Minibinder design against an ESAT-6-like protein from Pseudonocardiaceae

Target sequence: MPEGYVVTGADLLKAKSDTQNVRDNSAANINNMRNQLAGIEGAWQGQAATAFHSLLERFNTASDRILQDLQTISENLGTAATQYGAREEESSQSLKNAGGGDFSF

Starting binder, 83 residues: SFEDLLLLIKRMAEERDDDDDDELEKAYRRLKRAAELELFMQEYVNPILELAAKKKKADDDDDDDDDERFVRLFKEFDKRLDN

Predicted structure:
Amino acid sequence: MPEGYVVTGADLLKAKSDTQNVRDNSAANINNMRNQLAGIEGAWQGQAATAFHSLLERFNTASDRILQDLQTISENLGTAATQYGAREEESSQSLKNAGGGDFSF
Amino acid sequence: SFEDLLLLIKRMAEERDDDDDDELEKAYRRLKRAAELELFMQEYVNPILELAAKKKKADDDDDDDDDERFVRLFKEFDKRLDN
Repeated sequence: MPEGYVVTGADLLKAKSDTQNVRDNSAANINNMRNQLAGIEGAWQGQAATAFHSLLERFNTASDRILQDLQTISENLGTAATQYGAREEESSQSLKNAGGGDFSF
Repeated sequence: SFEDLLLLIKRMAEERDDDDDDELEKAYRRLKRAAELELFMQEYVNPILELAAKKKKADDDDDDDDDERFVRLFKEFDKRLDN
């Protein structure tokens, strides 16, 4: 029989958590590359120095895009997990539990 | 890792066979773009660091071949970022 795997709110939260871990790793790797590049800024003169300064600007733009994309994915997965969990809980709870807490018994 | 996360999200998108889960497919494509961009940046940063290390060692008489190689690498980097 095929597995009856259904994407759940817990699966979405795991994906969110994994995305945050990836973002943190990418930020650390980017920061390391940035520090290494800063350490060699004085190695270049003339047109190479101009090109290196442009490289730093392009590097920073690309870095911001990576981290912003990962942040956006994490937020979207978190929102999806909340919506999925709320629908699942509301569907079950609202049939039993109109008043919240003690009632009818 | 990026690779483990890509597999997780791709699997989750495939388990939903409705058009309603295009959010997961969008997340997959965006994640893959981020992974490719970071790998590309590392691919070009490493040779630049190596050229700078060589330049520090050979400080007696300036042969500017390394500077030309760096400018060439930067132009390739810049060109690929525009894509």

The site was a long, mostly helical face of the target. The binder's first helix lay along the target's N-terminal region, from Tyr5 to Val22. Its second helix ran across a largely nonpolar strip that included target Met33, Ile40, Phe59, Ile66 and Ile73, and its third covered target Trp44 through Arg58. All structures here were predicted, and every binding outcome was computed from them, not measured. Each variant was compared with the template, the best design up to that point.

Variant 1. The replacements p.Leu5Ile, p.Glu15Arg, p.Asp67Trp and p.Leu81Ile were together expected to hurt badly. Binder Ile5 kept leucine's partners, target Asp18, Thr19 and Val22, while the other new side chains extended their reach. Binder Phe70 and Phe74, however, lost target Ala48 and Ala51, respectively. The bulky Trp67 touched both alanines and may have displaced those rings, though no replacement was tested alone.

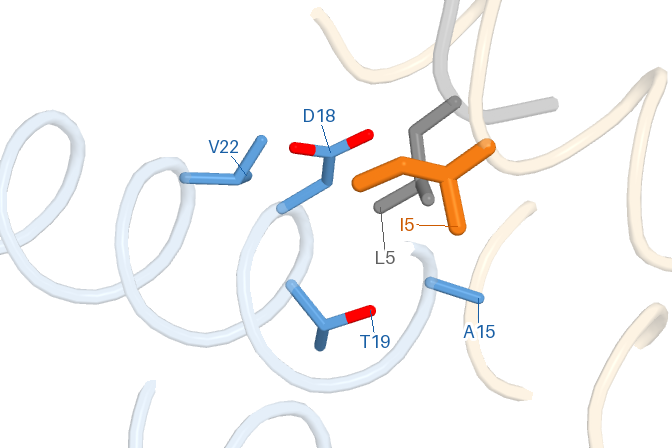
The p.Leu5Ile replacement near target Asp18, Thr19 and Val22, with the old side chain gray, the new one orange and target residues blue. Dashes in these pictures mark polar contacts in a single prediction; the text counts only contacts that most of the models share.

Variant 2. Combining p.Asp4Lys, p.Leu5Ala, p.Asp20Val and p.Asp63Arg outperformed the starting design in silico, and this variant became the template. The contacts offered little explanation. Binder Ala5 only grazed the residues leucine had rested against, Lys4 sat near the like-charged target Lys14, Val20 brushed target Tyr84, and Arg63 found no stable partner. Removing aspartates from a very acidic binder may have helped, but no single replacement could be credited.

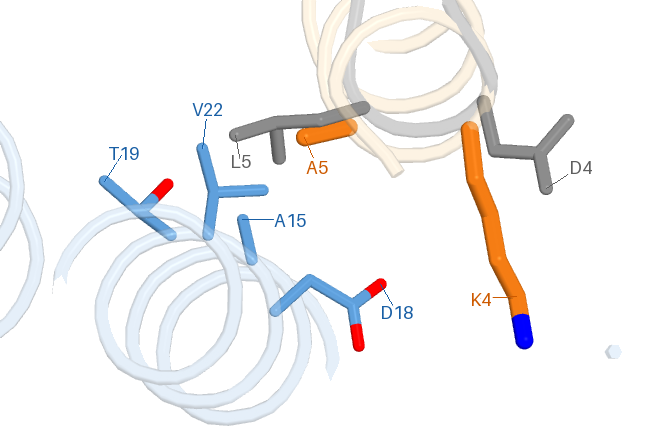
The p.Leu5Ala and p.Asp4Lys replacements, with target Ala15, Asp18, Thr19 and Val22.

Variant 3. On its own, p.Glu38Val underperformed the template by a wide margin in silico. The glutamate, in the binder's second helix, had hydrogen-bonded to target Ser26 and Asn29. Valine could form neither bond and leaned on target Ile66 instead. This suggested that a new nonpolar contact was poor compensation for leaving a polar patch without its partner.

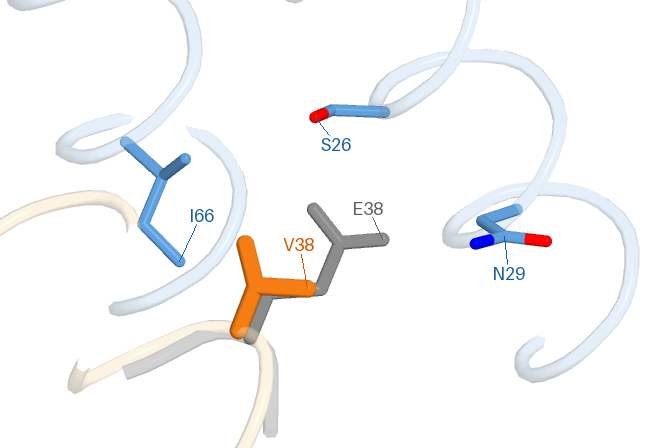
The p.Glu38Val replacement, with target Ser26, Asn29 and Ile66.

Variant 4. The set p.Met12Gln, p.Arg30Thr, p.Val71Ser and p.Asp82Glu was expected to hurt severely. Binder Gln12 gave up methionine's hold on target Val7 and Leu12, and Ser71 left target Ala48. The salt bridges from binder Arg30 to target Asp69 and from binder Asp82 to target Arg58 both disappeared. With all three helices affected, any of these losses could have mattered.

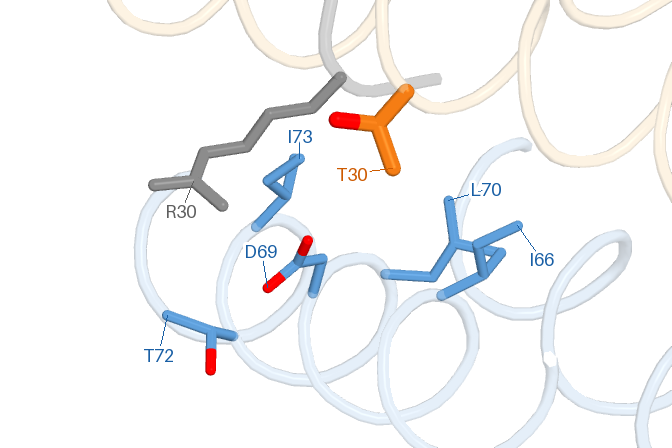
The p.Arg30Thr replacement, with target Asp69, Leu70, Thr72 and Ile73.

Variant 5. With p.Leu8Arg, p.Glu15Ile, p.Asp67Thr and p.Asp78Tyr, the binder underperformed in silico. Its Arg8 gained a salt bridge to target Asp18, and Ile15 spread over target Tyr5 through Val7. Binder Tyr78 still touched target Arg58 but could not supply aspartate's salt bridge, a loss that may have helped outweigh the gains.

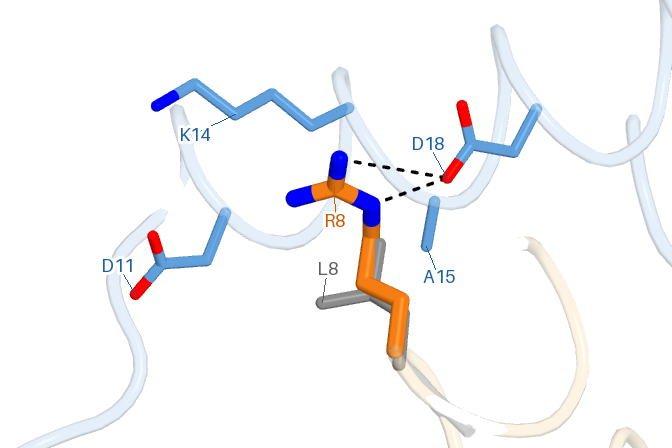
The p.Leu8Arg replacement, with target Lys14, Ala15 and Asp18.

Variant 6. The single replacement p.Leu37Phe was expected to hurt greatly. The ring kept leucine's contacts with target Ala62 and Ile66 and added Ser63. Meanwhile, binder Met41 lost target Ala62, and binder Phe2 and Leu31 lost target Leu70 and Ile73, respectively. Phenylalanine was probably too bulky here, shifting the helix at its neighbors' expense.

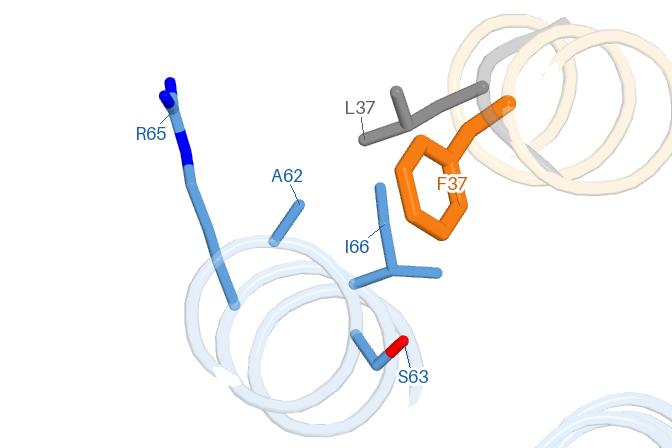
The p.Leu37Phe replacement, with target Ala62, Ser63 and Ile66.

Variant 7. In silico, p.Leu51Ile outperformed the template and was carried forward. Leucine, late in the binder's second helix, had only skimmed target Trp44, whereas isoleucine settled against it. The two side chains are equal in size, so branching closer to the backbone probably gave a better fit to the indole ring.

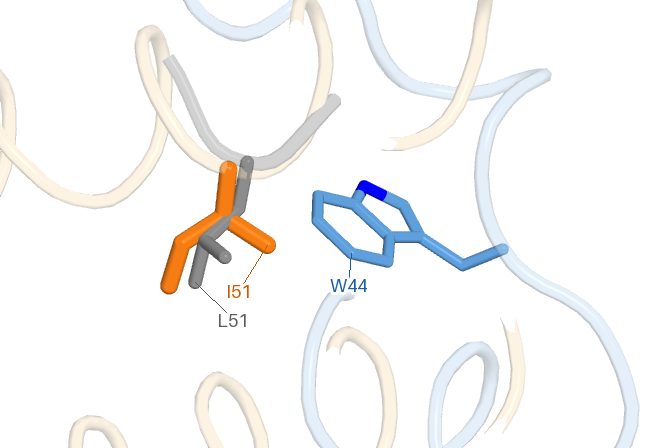
The p.Leu51Ile replacement beside target Trp44.

Variant 8. The replacement p.Asp60Gly was expected to make little difference, and the template was kept. Neither residue at this position in the binder's third helix had a lasting target contact. Elsewhere, binder Lys55 gained a hydrogen bond to target Gln45, and binder Val45 lost target Phe59.

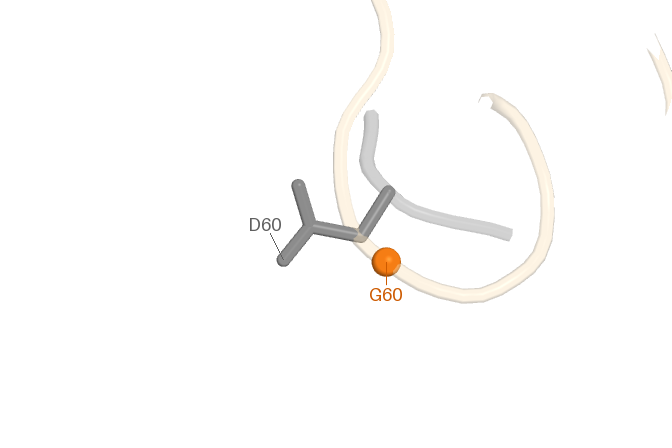
The p.Asp60Gly replacement, with no target residue near enough to draw.

Variant 9. Together, p.Arg16Leu, p.Leu31Met, p.Phe77Asn and p.Leu81Thr underperformed heavily in silico. Binder Leu16 kept target Val7 but lost Tyr84, while Met31 reached further, to target Thr19 and Leu70. In the third helix, polar Asn77 let go of target Leu55, and Thr81 of target Arg58 and Ala62. Binder Asp82 also lost its salt bridge, so loosening of this end was a plausible cause.

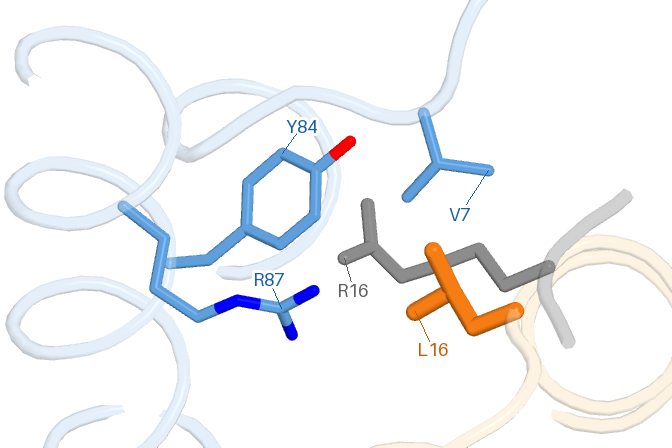
The p.Arg16Leu replacement, with target Val7, Tyr84 and Arg87.

Variant 10. The combination of p.Ala27Lys, p.Arg30Met, p.Ala34Lys and p.Phe77Met was expected to hurt considerably. Binder Met30 lost arginine's salt bridge to target Asp69, and Lys34 formed one instead, giving up alanine's contact with target Leu70. Binder Lys27 made only glancing contacts, and Met77 stayed on target Leu55. Placing a long, charged side chain where alanine had met a nonpolar surface may have been costly.

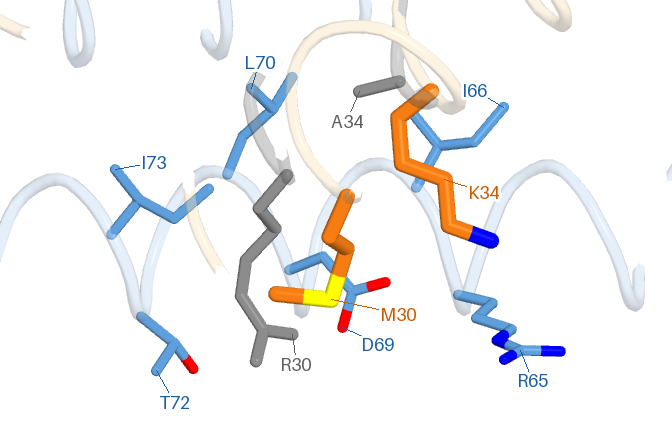
The p.Arg30Met and p.Ala34Lys replacements, with target Ile66, Asp69, Leu70 and Ile73.

Variant 11. With p.Glu15Asp, the binder performed about as well as the template in silico, and the replacement was not kept. The shorter acid left target Tyr5 and just reached Val7, suggesting that the tyrosine contact contributed little.

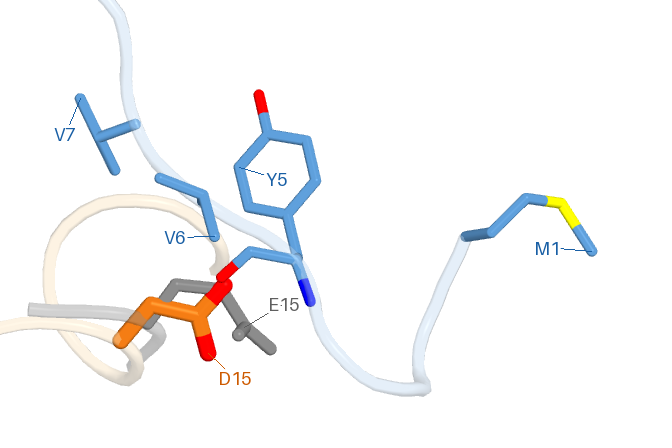
The p.Glu15Asp replacement, with target Tyr5 and Val7.

Variant 12. The replacement p.Arg11Lys was expected neither to help nor to hurt, and was set aside. Lysine preserved the charge in the binder's first helix but lost arginine's contact with target Met1. A salt bridge from binder Asp18 to target Arg87 also vanished, so both interactions appeared dispensable.

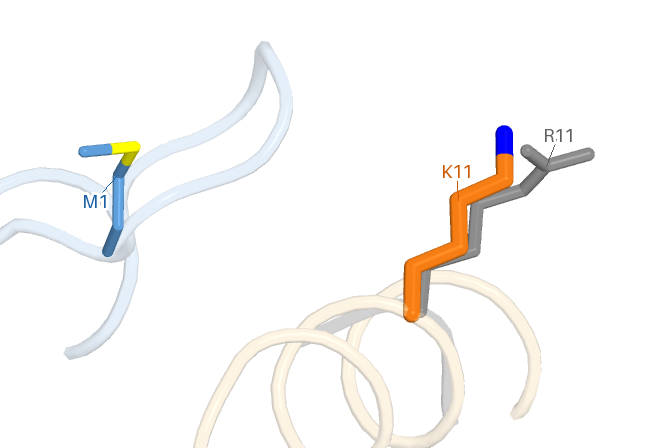
The p.Arg11Lys replacement near target Met1.

Variant 13. In silico, p.Leu31Val roughly matched the template, which stayed in place. Valine retained leucine's contact with target Ile73 and added Leu70, although binder Arg16 slipped away from target Val7 and Tyr84. A smaller aliphatic side chain apparently sufficed for this nonpolar patch.

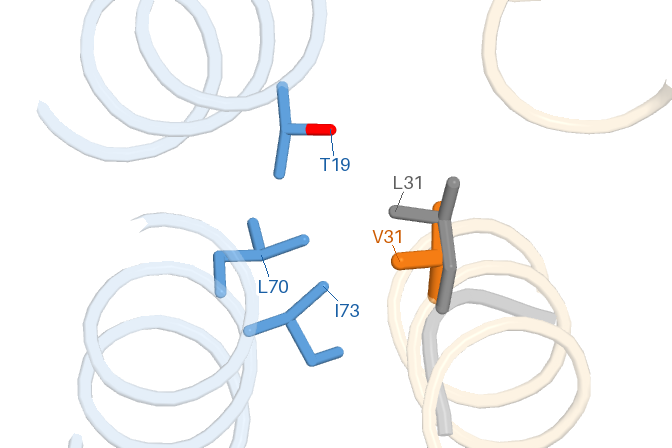
The p.Leu31Val replacement, with target Thr19, Leu70 and Ile73.

Variant 14. Little change was expected from p.Phe77Val, and it was not adopted. Valine scarcely reached target Leu55, on which the ring had rested, but binder Tyr44 picked up that contact and may have compensated. This suggested that losing the ring did not by itself explain variants 9 and 10.

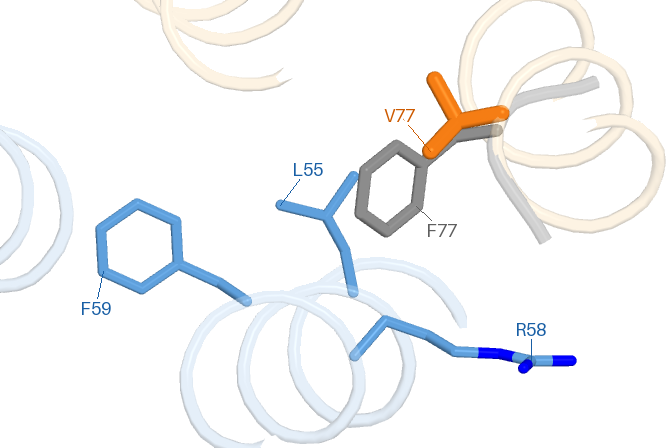
The p.Phe77Val replacement, with target Leu55, Arg58 and Phe59.

Variant 15. The replacements p.Arg30Val, p.Leu37Phe, p.Leu49Gln and p.Phe74Arg underperformed sharply in silico. Binder Val30 could not form the salt bridge to target Asp69, Gln49 lost target Ile40, and Arg74 hydrogen-bonded to target Ser54 where an aromatic ring had lain. Binder Phe37 again spread to target Ser63. Because it had carried a large penalty alone, the cost of the other replacements remained uncertain.

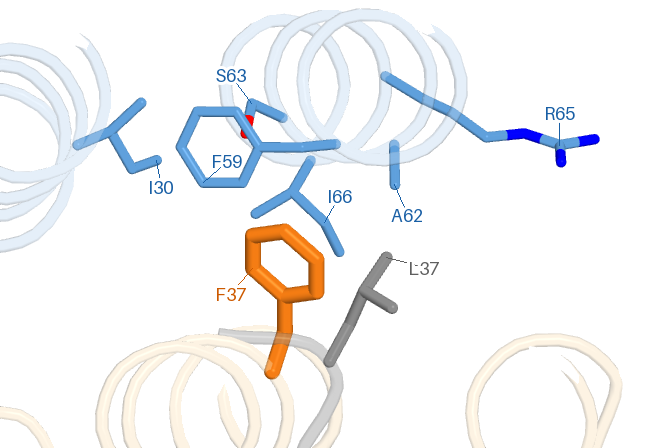
The p.Leu37Phe replacement, with target Phe59, Ala62, Ser63 and Ile66.

Variant 16. Introducing p.Met41Phe, p.Ala52Leu, p.Phe70Val and p.Asp82Tyr was expected to hurt substantially. The binder could not be placed reliably, so its new contacts were unknown. In the template, binder Met41 had fitted among target Met33, Phe59 and Ile66, Ala52 against target Ile40 and Trp44, and Phe70 among target Trp44, Phe52 and Leu55. Crowding the first two sites, underfilling the third or removing the salt bridge from binder Asp82 could each have contributed.

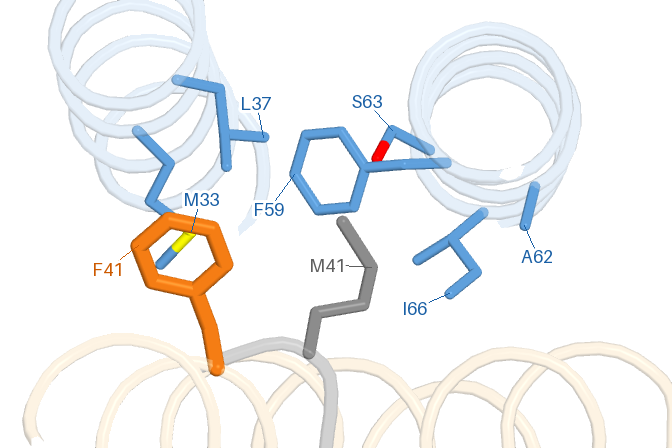
The p.Met41Phe replacement, with target Met33, Phe59, Ala62 and Ile66.

Variant 17. The variant carrying p.Lys4Leu, p.Ala5Arg, p.Leu8Lys and p.Ala52Asn underperformed in silico. Binder Leu4 removed the like-charge pairing with target Lys14, and Arg5 met target Asp18. However, Lys8 lost leucine's contacts with target Lys14 and Ala15, and binder Met12 left target Val7 and Leu12. A looser first helix may have been responsible, as may polar Asn52 lying against nonpolar target Ile40 and Trp44.

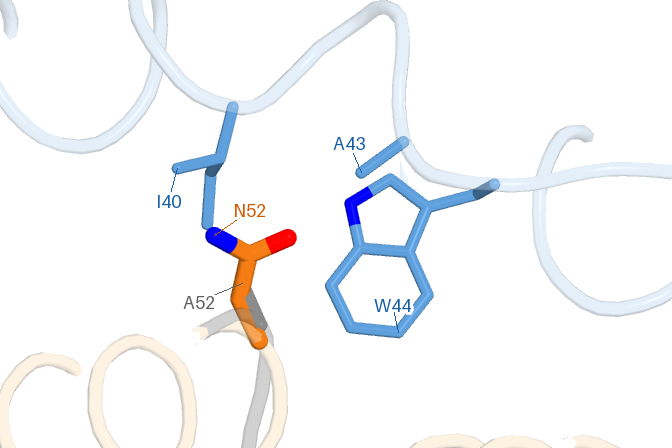
The p.Ala52Asn replacement, with target Ile40, Ala43 and Trp44.

Variant 18. Alone, p.Val71Pro was expected to hurt markedly. Valine's contacts with target Gln47 and Ala48 disappeared, and neighboring binder Phe70 also lost target Ala48. Proline lacks the backbone amide hydrogen that a helix needs, so it probably distorted the third helix as well as removing a contact.

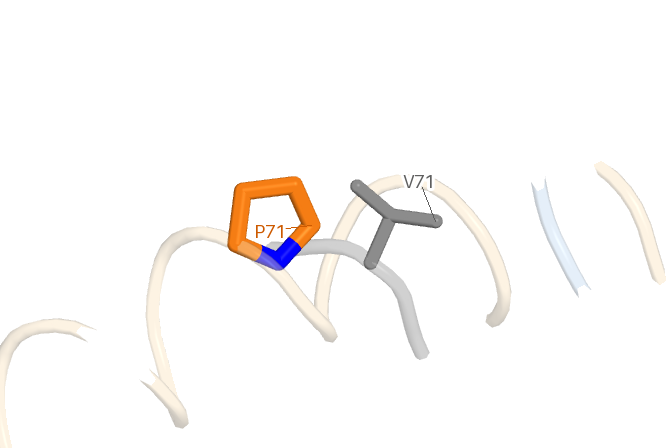
The p.Val71Pro replacement, with the old binder laid onto the new pose and no target residue near enough to draw.

Variant 19. The set p.Glu15Gln, p.Leu31Glu, p.Leu49Gln and p.Asp78Glu greatly underperformed in silico. Binder Glu31, Gln49 and Glu78 formed hydrogen bonds to target Thr19, Gln36 and Ser54, respectively. In exchange, they surrendered target Ile73, Ile40 and the salt bridge to Arg58, while binder Gln15 left target Tyr5. The new polar bonds apparently did not repay the lost nonpolar contacts and charge pairing.

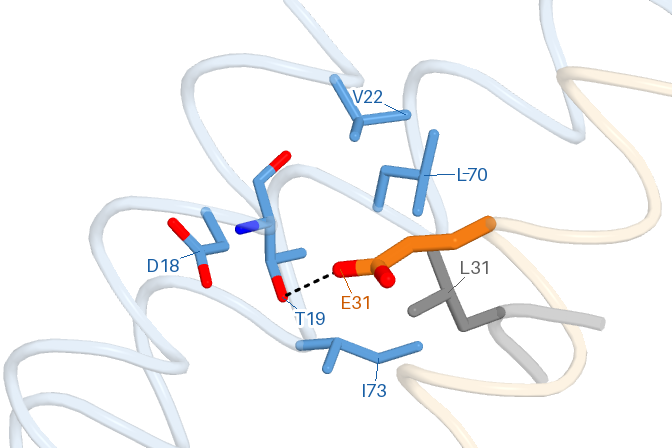
The p.Leu31Glu replacement, with target Thr19, Val22 and Ile73.

The best design overall was variant 7, which carried p.Asp4Lys, p.Leu5Ala, p.Asp20Val, p.Leu51Ile and p.Asp63Arg. It far outperformed the starting binder in silico, and its interface was predicted with confidence.

Final sequence: SFEKALLLIKRMAEERDDDVDDELEKAYRRLKRAAELELFMQEYVNPILEIAAKKKKADDDDRDDDDERFVRLFKEFDKRLDN

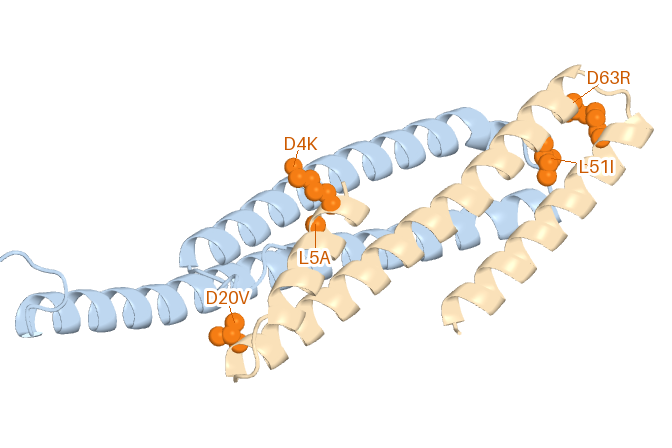
The final complex, with the target pale blue, the binder pale orange and side chains that differ from the start as orange spheres.

The predictions favored a closely fitted nonpolar interface with a few well-placed polar partners. Single replacements gave the firmest guidance: binder position 38 favored glutamate for target Ser26 and Asn29, position 37 leucine over phenylalanine against target Ala62 and Ile66, and position 51 isoleucine against target Trp44. Position 71 favored valine over proline beside target Ala48.

Grouped replacements gave weaker support for keeping binder Leu8, Met12, Met41, Leu49, Phe70, Phe74 and Leu81 as nonpolar contacts, with small alanines at 34 and 52. They also favored binder Arg30 opposite target Asp69, and binder Asp78 and Asp82 opposite target Arg58. Binder positions 11, 15 and 60 tolerated the single replacements tried, and 31 and 77 accepted valine. The changes to avoid, according to the predictions, were extra bulk in snug sites, proline within the third helix, and polar side chains in place of nonpolar contacts, even when they brought new hydrogen bonds.